Shaping a minibinder against a polyketide cyclase

A histidine stands out on a helix of this polyketide cyclase from Nocardiaceae, a polar ring among leucine, methionine and alanine neighbors. Nearby loops add prolines, glycines and a glutamate to the site. Every structure and outcome described here is a computed prediction, and none comes from an experiment.

Target sequence: MPAKQEIISEVVRTNHGATKVWEVAKSPASLHLWHPGITSSKLENYVREVVMEGGAVIFERITATDDSNRSYSYAYVDGPLAMSNFTSTFTVNPCGPDASEVSWSAQFDKDDSSAETAALVEHMYRAGLTGLQEYLDTVLGTVHSGEVR

Starting binder: MNKIKKIEYKFKLDDVKLVFYAFRFKLNSKGGPKFLYVFFLEDENGNVLFFSMIENDDSDDEEAFKKFVEKAKRALEKREKKREEQ

The two are predicted to dock like this:
């Protein structure tokens, strides 16, 4: 049987410990602080309103928060993308005391346009994680031998 | 129903190999913008260097692309100036 869902999985390595990274990124409403495509993110009653550059609005329901594993999950409620049963998880994993891996993964049902939609989500997640790396260096400082800026 | 269109171009800017992606959404709005374009500029390793969204009243992909190219050129010029000043 062909796979029934599109799968997105993007990761980035950071030079900051997982606890510090989580404290910066753990609020679902922090997206606009570091994601270059997002101008506003607000959370009310477990529903995140995300306003994208250009004015498009997305609503997402936060379905799980797990501070001990540095993770939160959400579902797509409404927006410009045609996605059925979309769920996503944002996780910060330790890679020793002074490094971490930020994972942003999602899945949703396949349909005639889902491959293109998945590619967009992959690019959005990659752009967001790159923005987060830069933001972390700004707010936590750069820790790197040989490259002090 | 929102539908998307994916466009991919590979090109060079100042001898740097870059990949451009575009996604076009048809919006369900009355009287407002009818299309949302999401553009990505990446290096050949997949790192996102710049992206932006552009709303158009019609599906004029060429006009939307020109707007993005101008934004991307300015963003890359800003990044290069910042690096030279450090």
């Amino acid at each position: 049987m062909p796979a029934k869902q599109e799968i997105i999985s993007e990761v980035v390595r950071t030079n900051h410990g997982a606890t510090k990274v989580w404290e910066v990124a753990k609020s679902p409403a922090s997206l606009h602080l570091w994601h270059p495509g997002i101008t506003s993110s607000k959370l009310e009653n477990y529903v995140r309103e995300v306003v994208m550059e250009g004015g498009a609005v997305i609503f997402e329901r936060i379905t799980a928060t797990d501070d001990s594993n540095r993770s939160y999950s959400y579902a797509y409620v409404d927006g410009p993308l045609a996605m059925s049963n979309f769920t996503s998880t944002f996780t910060v994993n330790p890679c020793g005391p002074d490094a971490s891996e930020v994972s942003w993964s999602a899945q949703f049902d396949k349909d005639d346009s889902s491959a293109e939609t998945a590619a967009l989500v992959e690019h959005m997640y990659r752009a967001g994680l790159t923005g987060l790396q830069e933001y972390l260096d700004t707010v936590l400082g750069t820790v790197h031998s040989g490259e002090v800026r | 129903m929102n539908k998307i269109k994916k466009i991919e171009y590979k090109f060079k800017l100042d001898d740097v190999k870059l990949v451009f992606y575009a996604f076009r959404f048809k919006l369900n709005s009355k009287g407002g913008p009818k299309f949302l374009y999401v553009f990505f500029l990446e290096d050949e390793n997949g790192n996102v260097l710049f992206f932006s969204m552009i709303e158009n009243d019609d599906s004029d992909d060429e006009e939307a692309f020109k707007k993005f190219v101008e934004k991307a050129k300015r963003a890359l010029e800003k990044r290069e100036k910042k690096r030279e000043e450090q």

The 86-residue binder faces the site mainly with three strands. Each mutant is compared with the template, the best design so far, and its substitutions are kept only if it replaces that template. Residues are the binder's unless marked as the target's.

What does V48T+M53F do, where V48 rests on target R126 and A127, and M53 on target M52, E53 and M124? It is predicted to weaken binding. No reliable pose emerges, so contacts cannot explain why, though a rigid ring may fit poorly where flexible methionine lay.

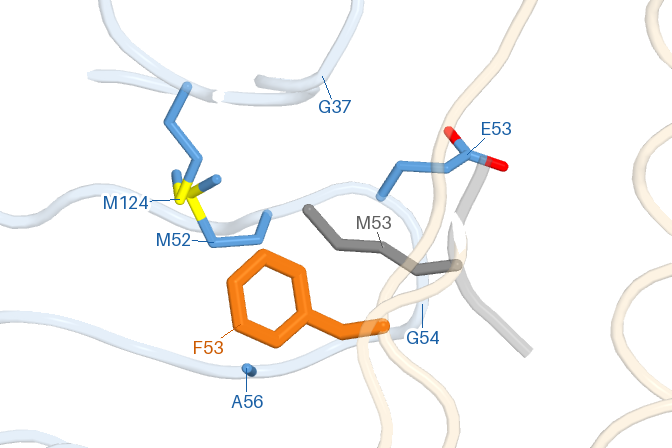
M53F beside target M52, E53 and M124, with the old side chain gray, the new one orange and target residues blue. These views use one predicted model apiece and draw its polar contacts as dashes; the text follows the consensus of the predictions, so the two can differ.

V38, on the second strand, touches target L120, while the helical K71 grazes target E53. How does V38R+K71H fare? It underperforms badly in silico, and its placement is uncertain. A plausible cause is the cost of burying arginine's charge against a leucine.

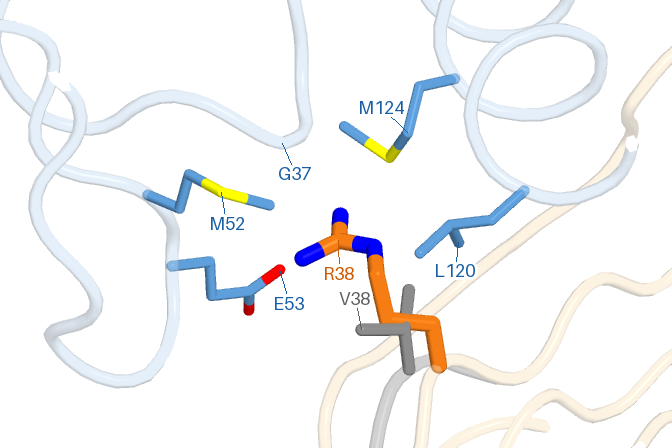
V38R with target M52, L120 and M124.

What follows from V48L+F51V, given that V48 meets target R126 and A127, and F51, on the third strand, spans target H35, P36, G37, M124 and A127? Predicted binding is about unchanged. L48 keeps target A127, V51 keeps target G37 and M124, and E42 loses its polar links to target H123 and R126. New contacts from F25, L36 and F50 may compensate, or the ring's broad reach may have been worth little.

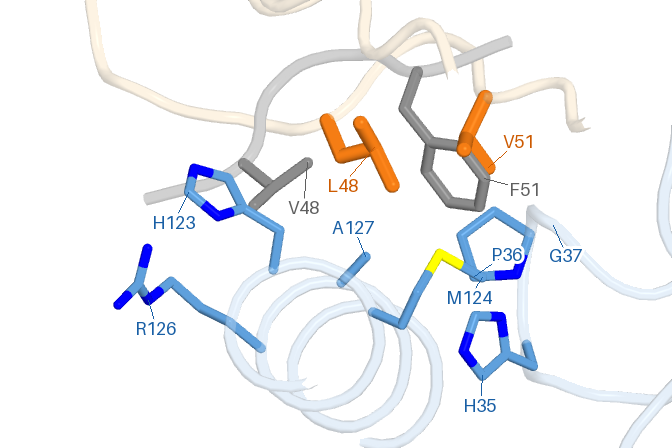
F51V and V48L near target G37, M124, R126 and A127.

The loop residue I4 lies against target E116 and T117, and E42 makes a hydrogen bond to target H123 and a salt bridge to target R126. What comes of I4R+E42W? The mutant draws about level with the template in silico. R4 has no lasting contact, while W42 lies against target H123 and R126, perhaps trading polar bonds for comparable packing.

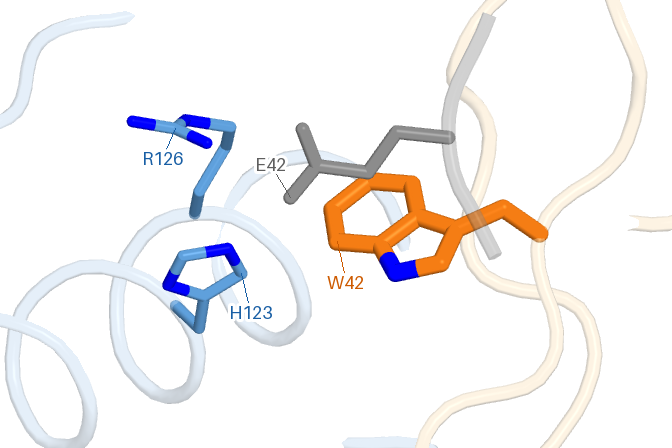
E42W with target H123 and R126.

How does I4L+F51M compare, altering I4 at target E116 and T117, and F51 at target H35, P36, G37, M124 and A127? It is predicted to strengthen binding greatly and becomes the template. L4 makes no stable contact, and M51 sits on target G37 and M124. Meanwhile F25 gains target E116 and T117, and L36 gains target L81. Methionine may fit this spot better than a stiff ring or a short valine, but valine touched the same residues, and neither substitution is tested alone.

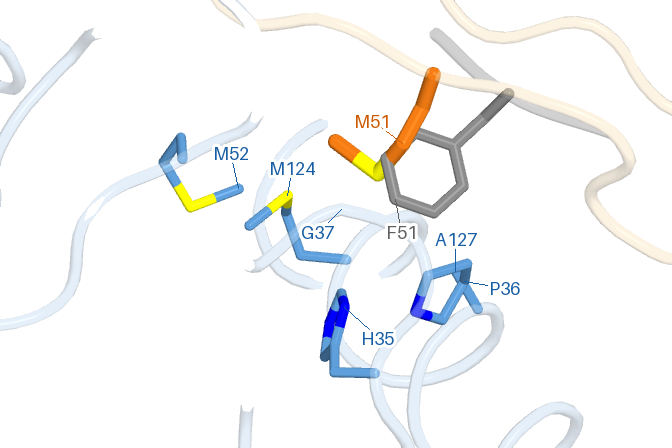
F51M among target H35, P36, G37, M124 and A127.

F40, on the second strand, covers target L120, H123 and M124, and E55 now touches target P80. What is the effect of F40D+E55Q? The pair underperforms in silico. D40 hydrogen-bonds to target H123 as E42 loses its own bond there, and Q55 moves to target A56. The new bond probably cannot repay the lost nonpolar cover over target L120 and M124.

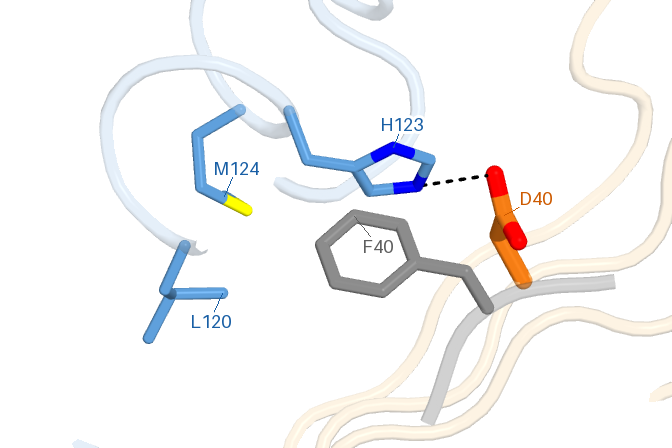
F40D with target L120, H123 and M124.

What about F25H+V38I, when F25, on the first strand, contacts target E116, T117 and L120, and V38 shares that leucine? Binding is predicted to weaken sharply. I38 still reaches target L120, but H25 holds no steady contact and F23 loses target A119. The more polar histidine ring is the likelier culprit.

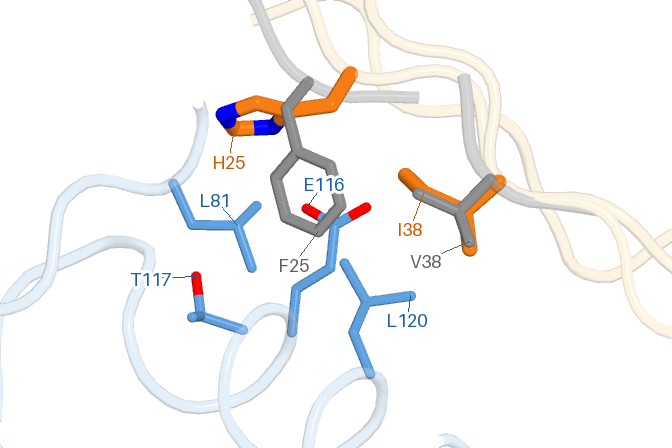
F25H and V38I near target L81, E116, T117 and L120.

F23 lies across target A119, L120 and H123, next to F25 on target E116, T117 and L120. Where does F23L+F25M land? It underperforms the template in silico. L23 retains only target L120, and M25 merely brushes the surface. Both remain hydrophobic, which suggests that this helix rewards the breadth of aromatic rings.

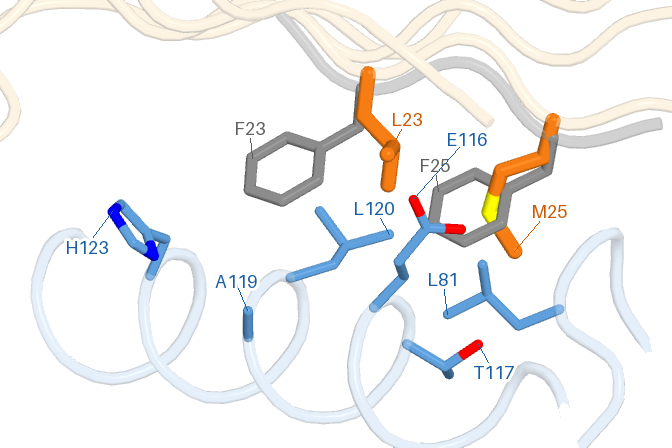
F25M and F23L with target T117, A119, L120 and H123.

What happens with L27E+S52K, where L27 skims target P80 and S52 touches target E53 and hydrogen-bonds to its backbone? The change is predicted to weaken binding. K52 forms a salt bridge with target E53, but E27 finds no partner, the binder shifts, and F25 leaves target E116 and T117. The disturbed packing may outweigh the new charge pair.

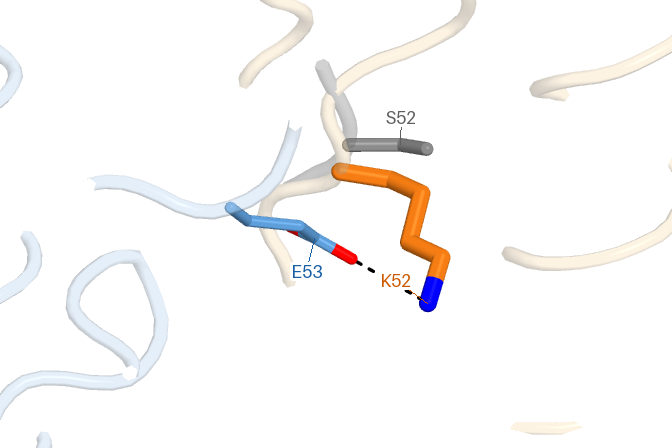
S52K beside target E53, with the old binder laid onto the new pose.

F50, on the third strand, leans on target E53, while the helical F65 has no regular target contact. How does F50Y+F65L perform? It outperforms the template in silico and replaces it. Y50 keeps the packing and adds a hydrogen bond to target E53, and M51 gains target P36, although S52 loses its backbone bond. Tyrosine's hydroxyl is a likely contributor, but an indirect effect of L65 cannot be excluded.

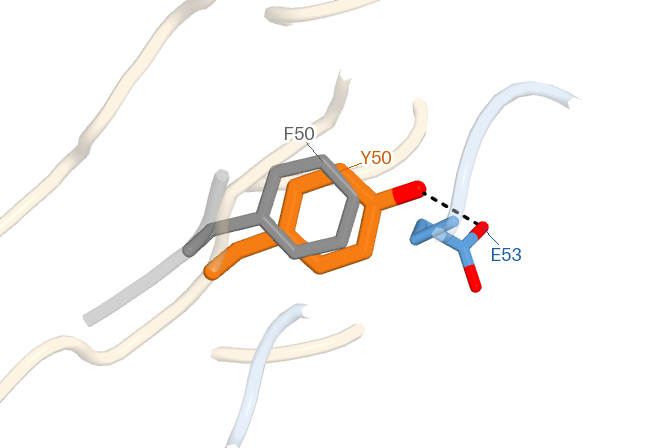
F50Y beside target E53.

What results from F23N+L36M, with F23 on target A119, L120 and H123, and L36 on target P80 and L81? Predicted binding weakens greatly. There is no trustworthy pose to inspect, but small, polar asparagine would be expected to cover this helix poorly.

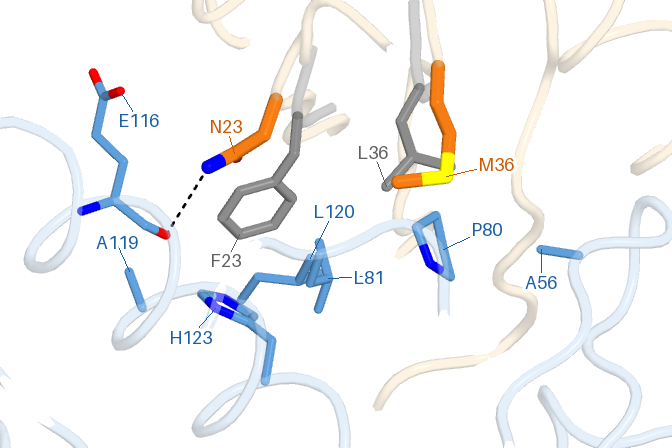
F23N and L36M near target P80, L81, A119, L120 and H123.

F25 now reaches target L81, E116, T117 and L120, and the loop residue N47 just brushes target T130. What does F25A+N47D bring? This mutant underperforms in silico. A25 loses the ring's contacts, F23 leaves target H123, and L36 leaves target L81. D47 settles on target T130, and N2 and L4 gain contacts, but these peripheral additions apparently cannot replace the ring.

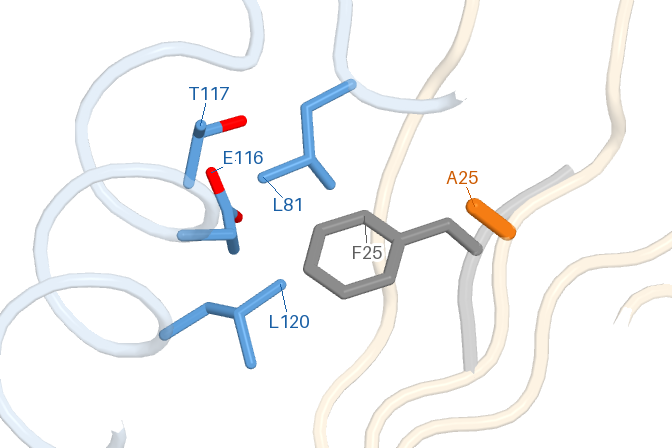
F25A with target L81, E116, T117 and L120.

How does L36F+E55F turn out, given that both old residues touch target P80 and L36 also meets target L81? It is predicted to weaken binding severely. F36 keeps leucine's partners, both new rings reach target A56, and I54 loses target G54. The added bulk may crowd this edge of the site, though the contacts hardly explain so large a drop.

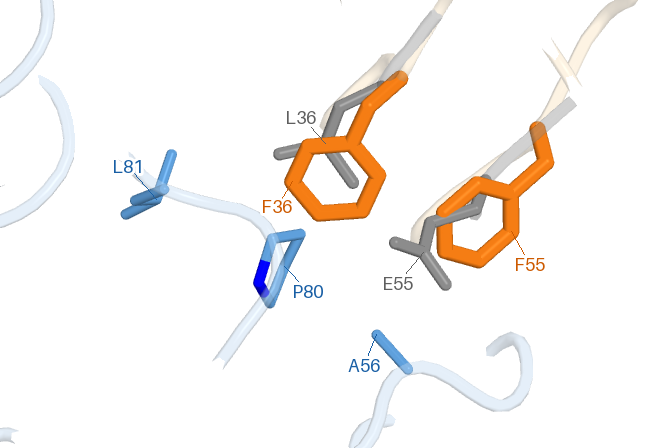
L36F and E55F with target A56, P80 and L81.

F23 covers target A119, L120 and H123, and E42 hydrogen-bonds to that histidine. What is the verdict on F23V+E42Q? It underperforms by a wide margin in silico and yields no dependable pose. Since an earlier mutant tolerated tryptophan at position 42, suspicion falls mainly on losing the F23 ring.

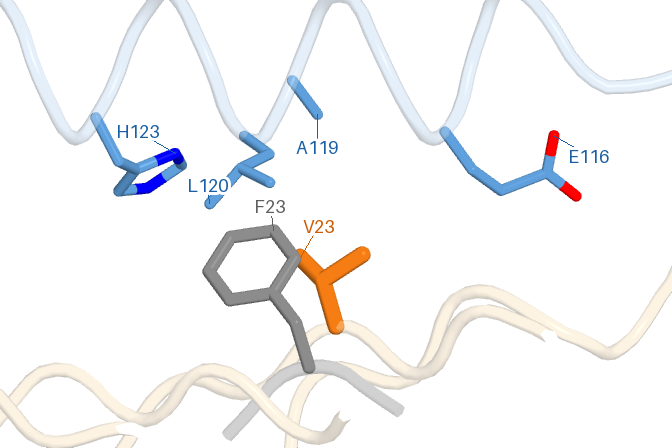
F23V with target A119, L120 and H123.

What does M1H+Y50K do, where M1 has no settled contact and Y50 both touches and hydrogen-bonds to target E53? Binding is predicted to weaken greatly. Despite its complementary charge, K50 fails to engage target E53. H1 stays free, and V48 and M51 lose target P36. A ring at position 50 seems to supply packing that flexible lysine does not.

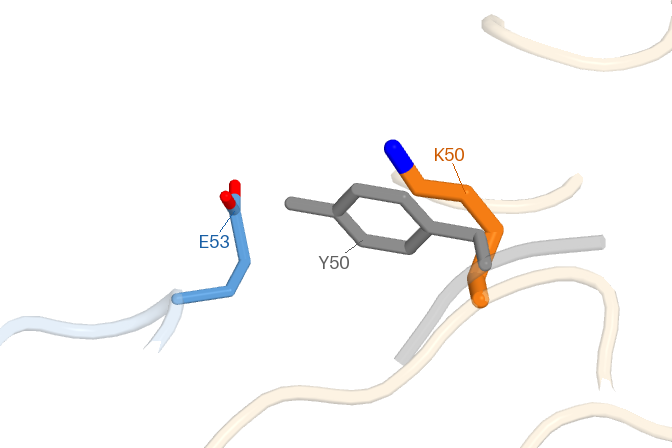
Y50K beside target E53.

L36 sits on target P80 and L81, and S52 against target E53. How does L36M+S52H compare? In silico, it underperforms heavily. M36 keeps the same partners, while H52 hydrogen-bonds to target E53 and Y50 loses that glutamate entirely. Histidine may displace a more useful interaction, although M36, present in both mutants of its kind that fared poorly, could share the blame.

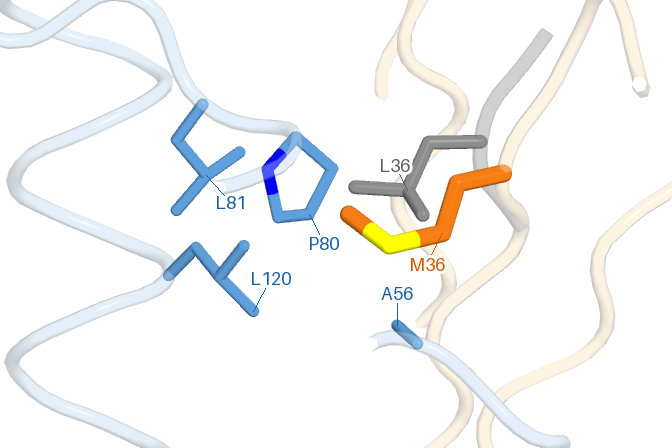
L36M with target A56, P80, L81 and L120.

What follows from L27H+M51F, when L27 rests on target P80 and M51 on target P36, G37 and M124? The pair is predicted to weaken binding sharply. H27 still meets target P80, F51 exchanges target P36 for target M52, and elsewhere F23 loses target H123 and I54 loses target G54. This fits a preference for methionine at position 51, though H27's polarity may also matter.

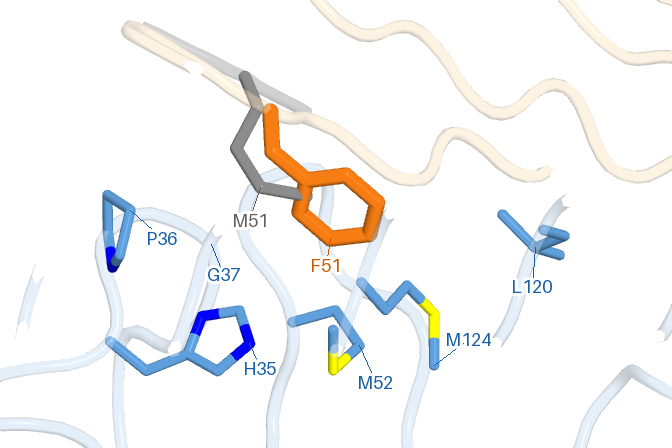
M51F among target P36, G37, M52 and M124.

L4 has no persistent target contact, and I54, on the third strand, lies on target G54. What comes of L4K+I54A? It outperforms the template in silico and takes its place. K4 remains free and A54 still touches target G54, so the contacts leave the gain unexplained. Alanine may sit more easily against the glycine, or lysine may suit an exposed loop.

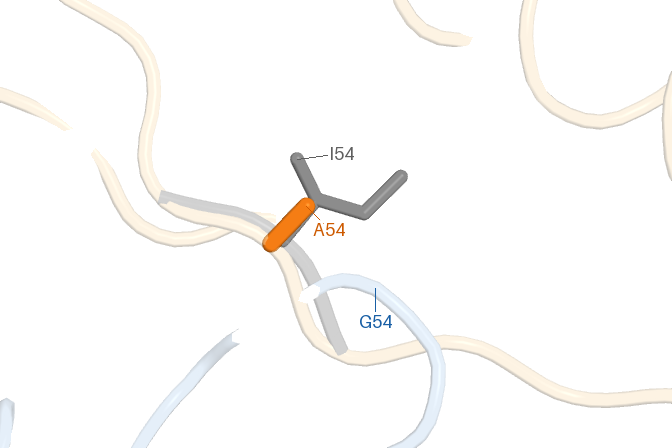
I54A beside target G54.

The best design overall carries I4K+F50Y+F51M+I54A+F65L relative to the start. It far outperforms the start in silico, and its interface is modelled with confidence.

Final binder: MNKKKKIEYKFKLDDVKLVFYAFRFKLNSKGGPKFLYVFFLEDENGNVLYMSMAENDDSDDEEALKKFVEKAKRALEKREKKREEQ

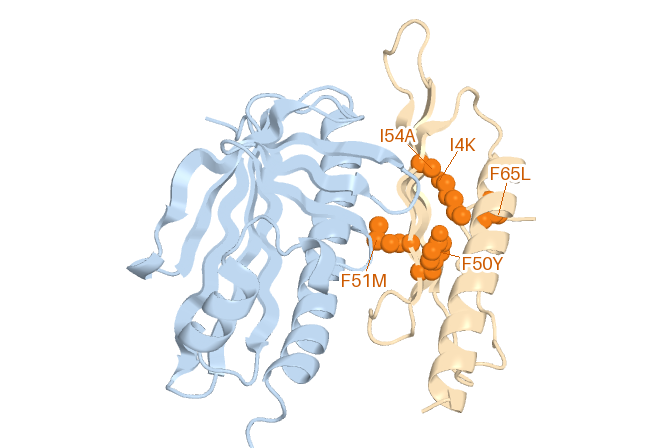
The whole final complex, with the target pale blue, the binder pale orange and side chains that differ from the start as orange spheres.

The predictions favor a broad hydrophobic face over target L120, H123 and M124, with phenylalanines at binder positions 23, 25 and 40, a compact nonpolar residue at 38, and leucine at 36 against target P80 and L81. Y21 and E42 also meet target H123, though E42's hydrogen bond appears dispensable. On the third strand, they favor tyrosine at 50 for target E53, methionine at 51 against target P36, G37 and M124, and methionine at 53, whose backbone hydrogen-bonds to those of target E53 and A56. Small side chains appear to suit 52 and 54.

Because substitutions come in pairs, these assignments are inferences. The predictions argue against shrinking the central rings, putting polar or charged groups into the hydrophobic face, adding bulk beside the target's loops, and gaining a salt bridge or hydrogen bond at the expense of existing packing.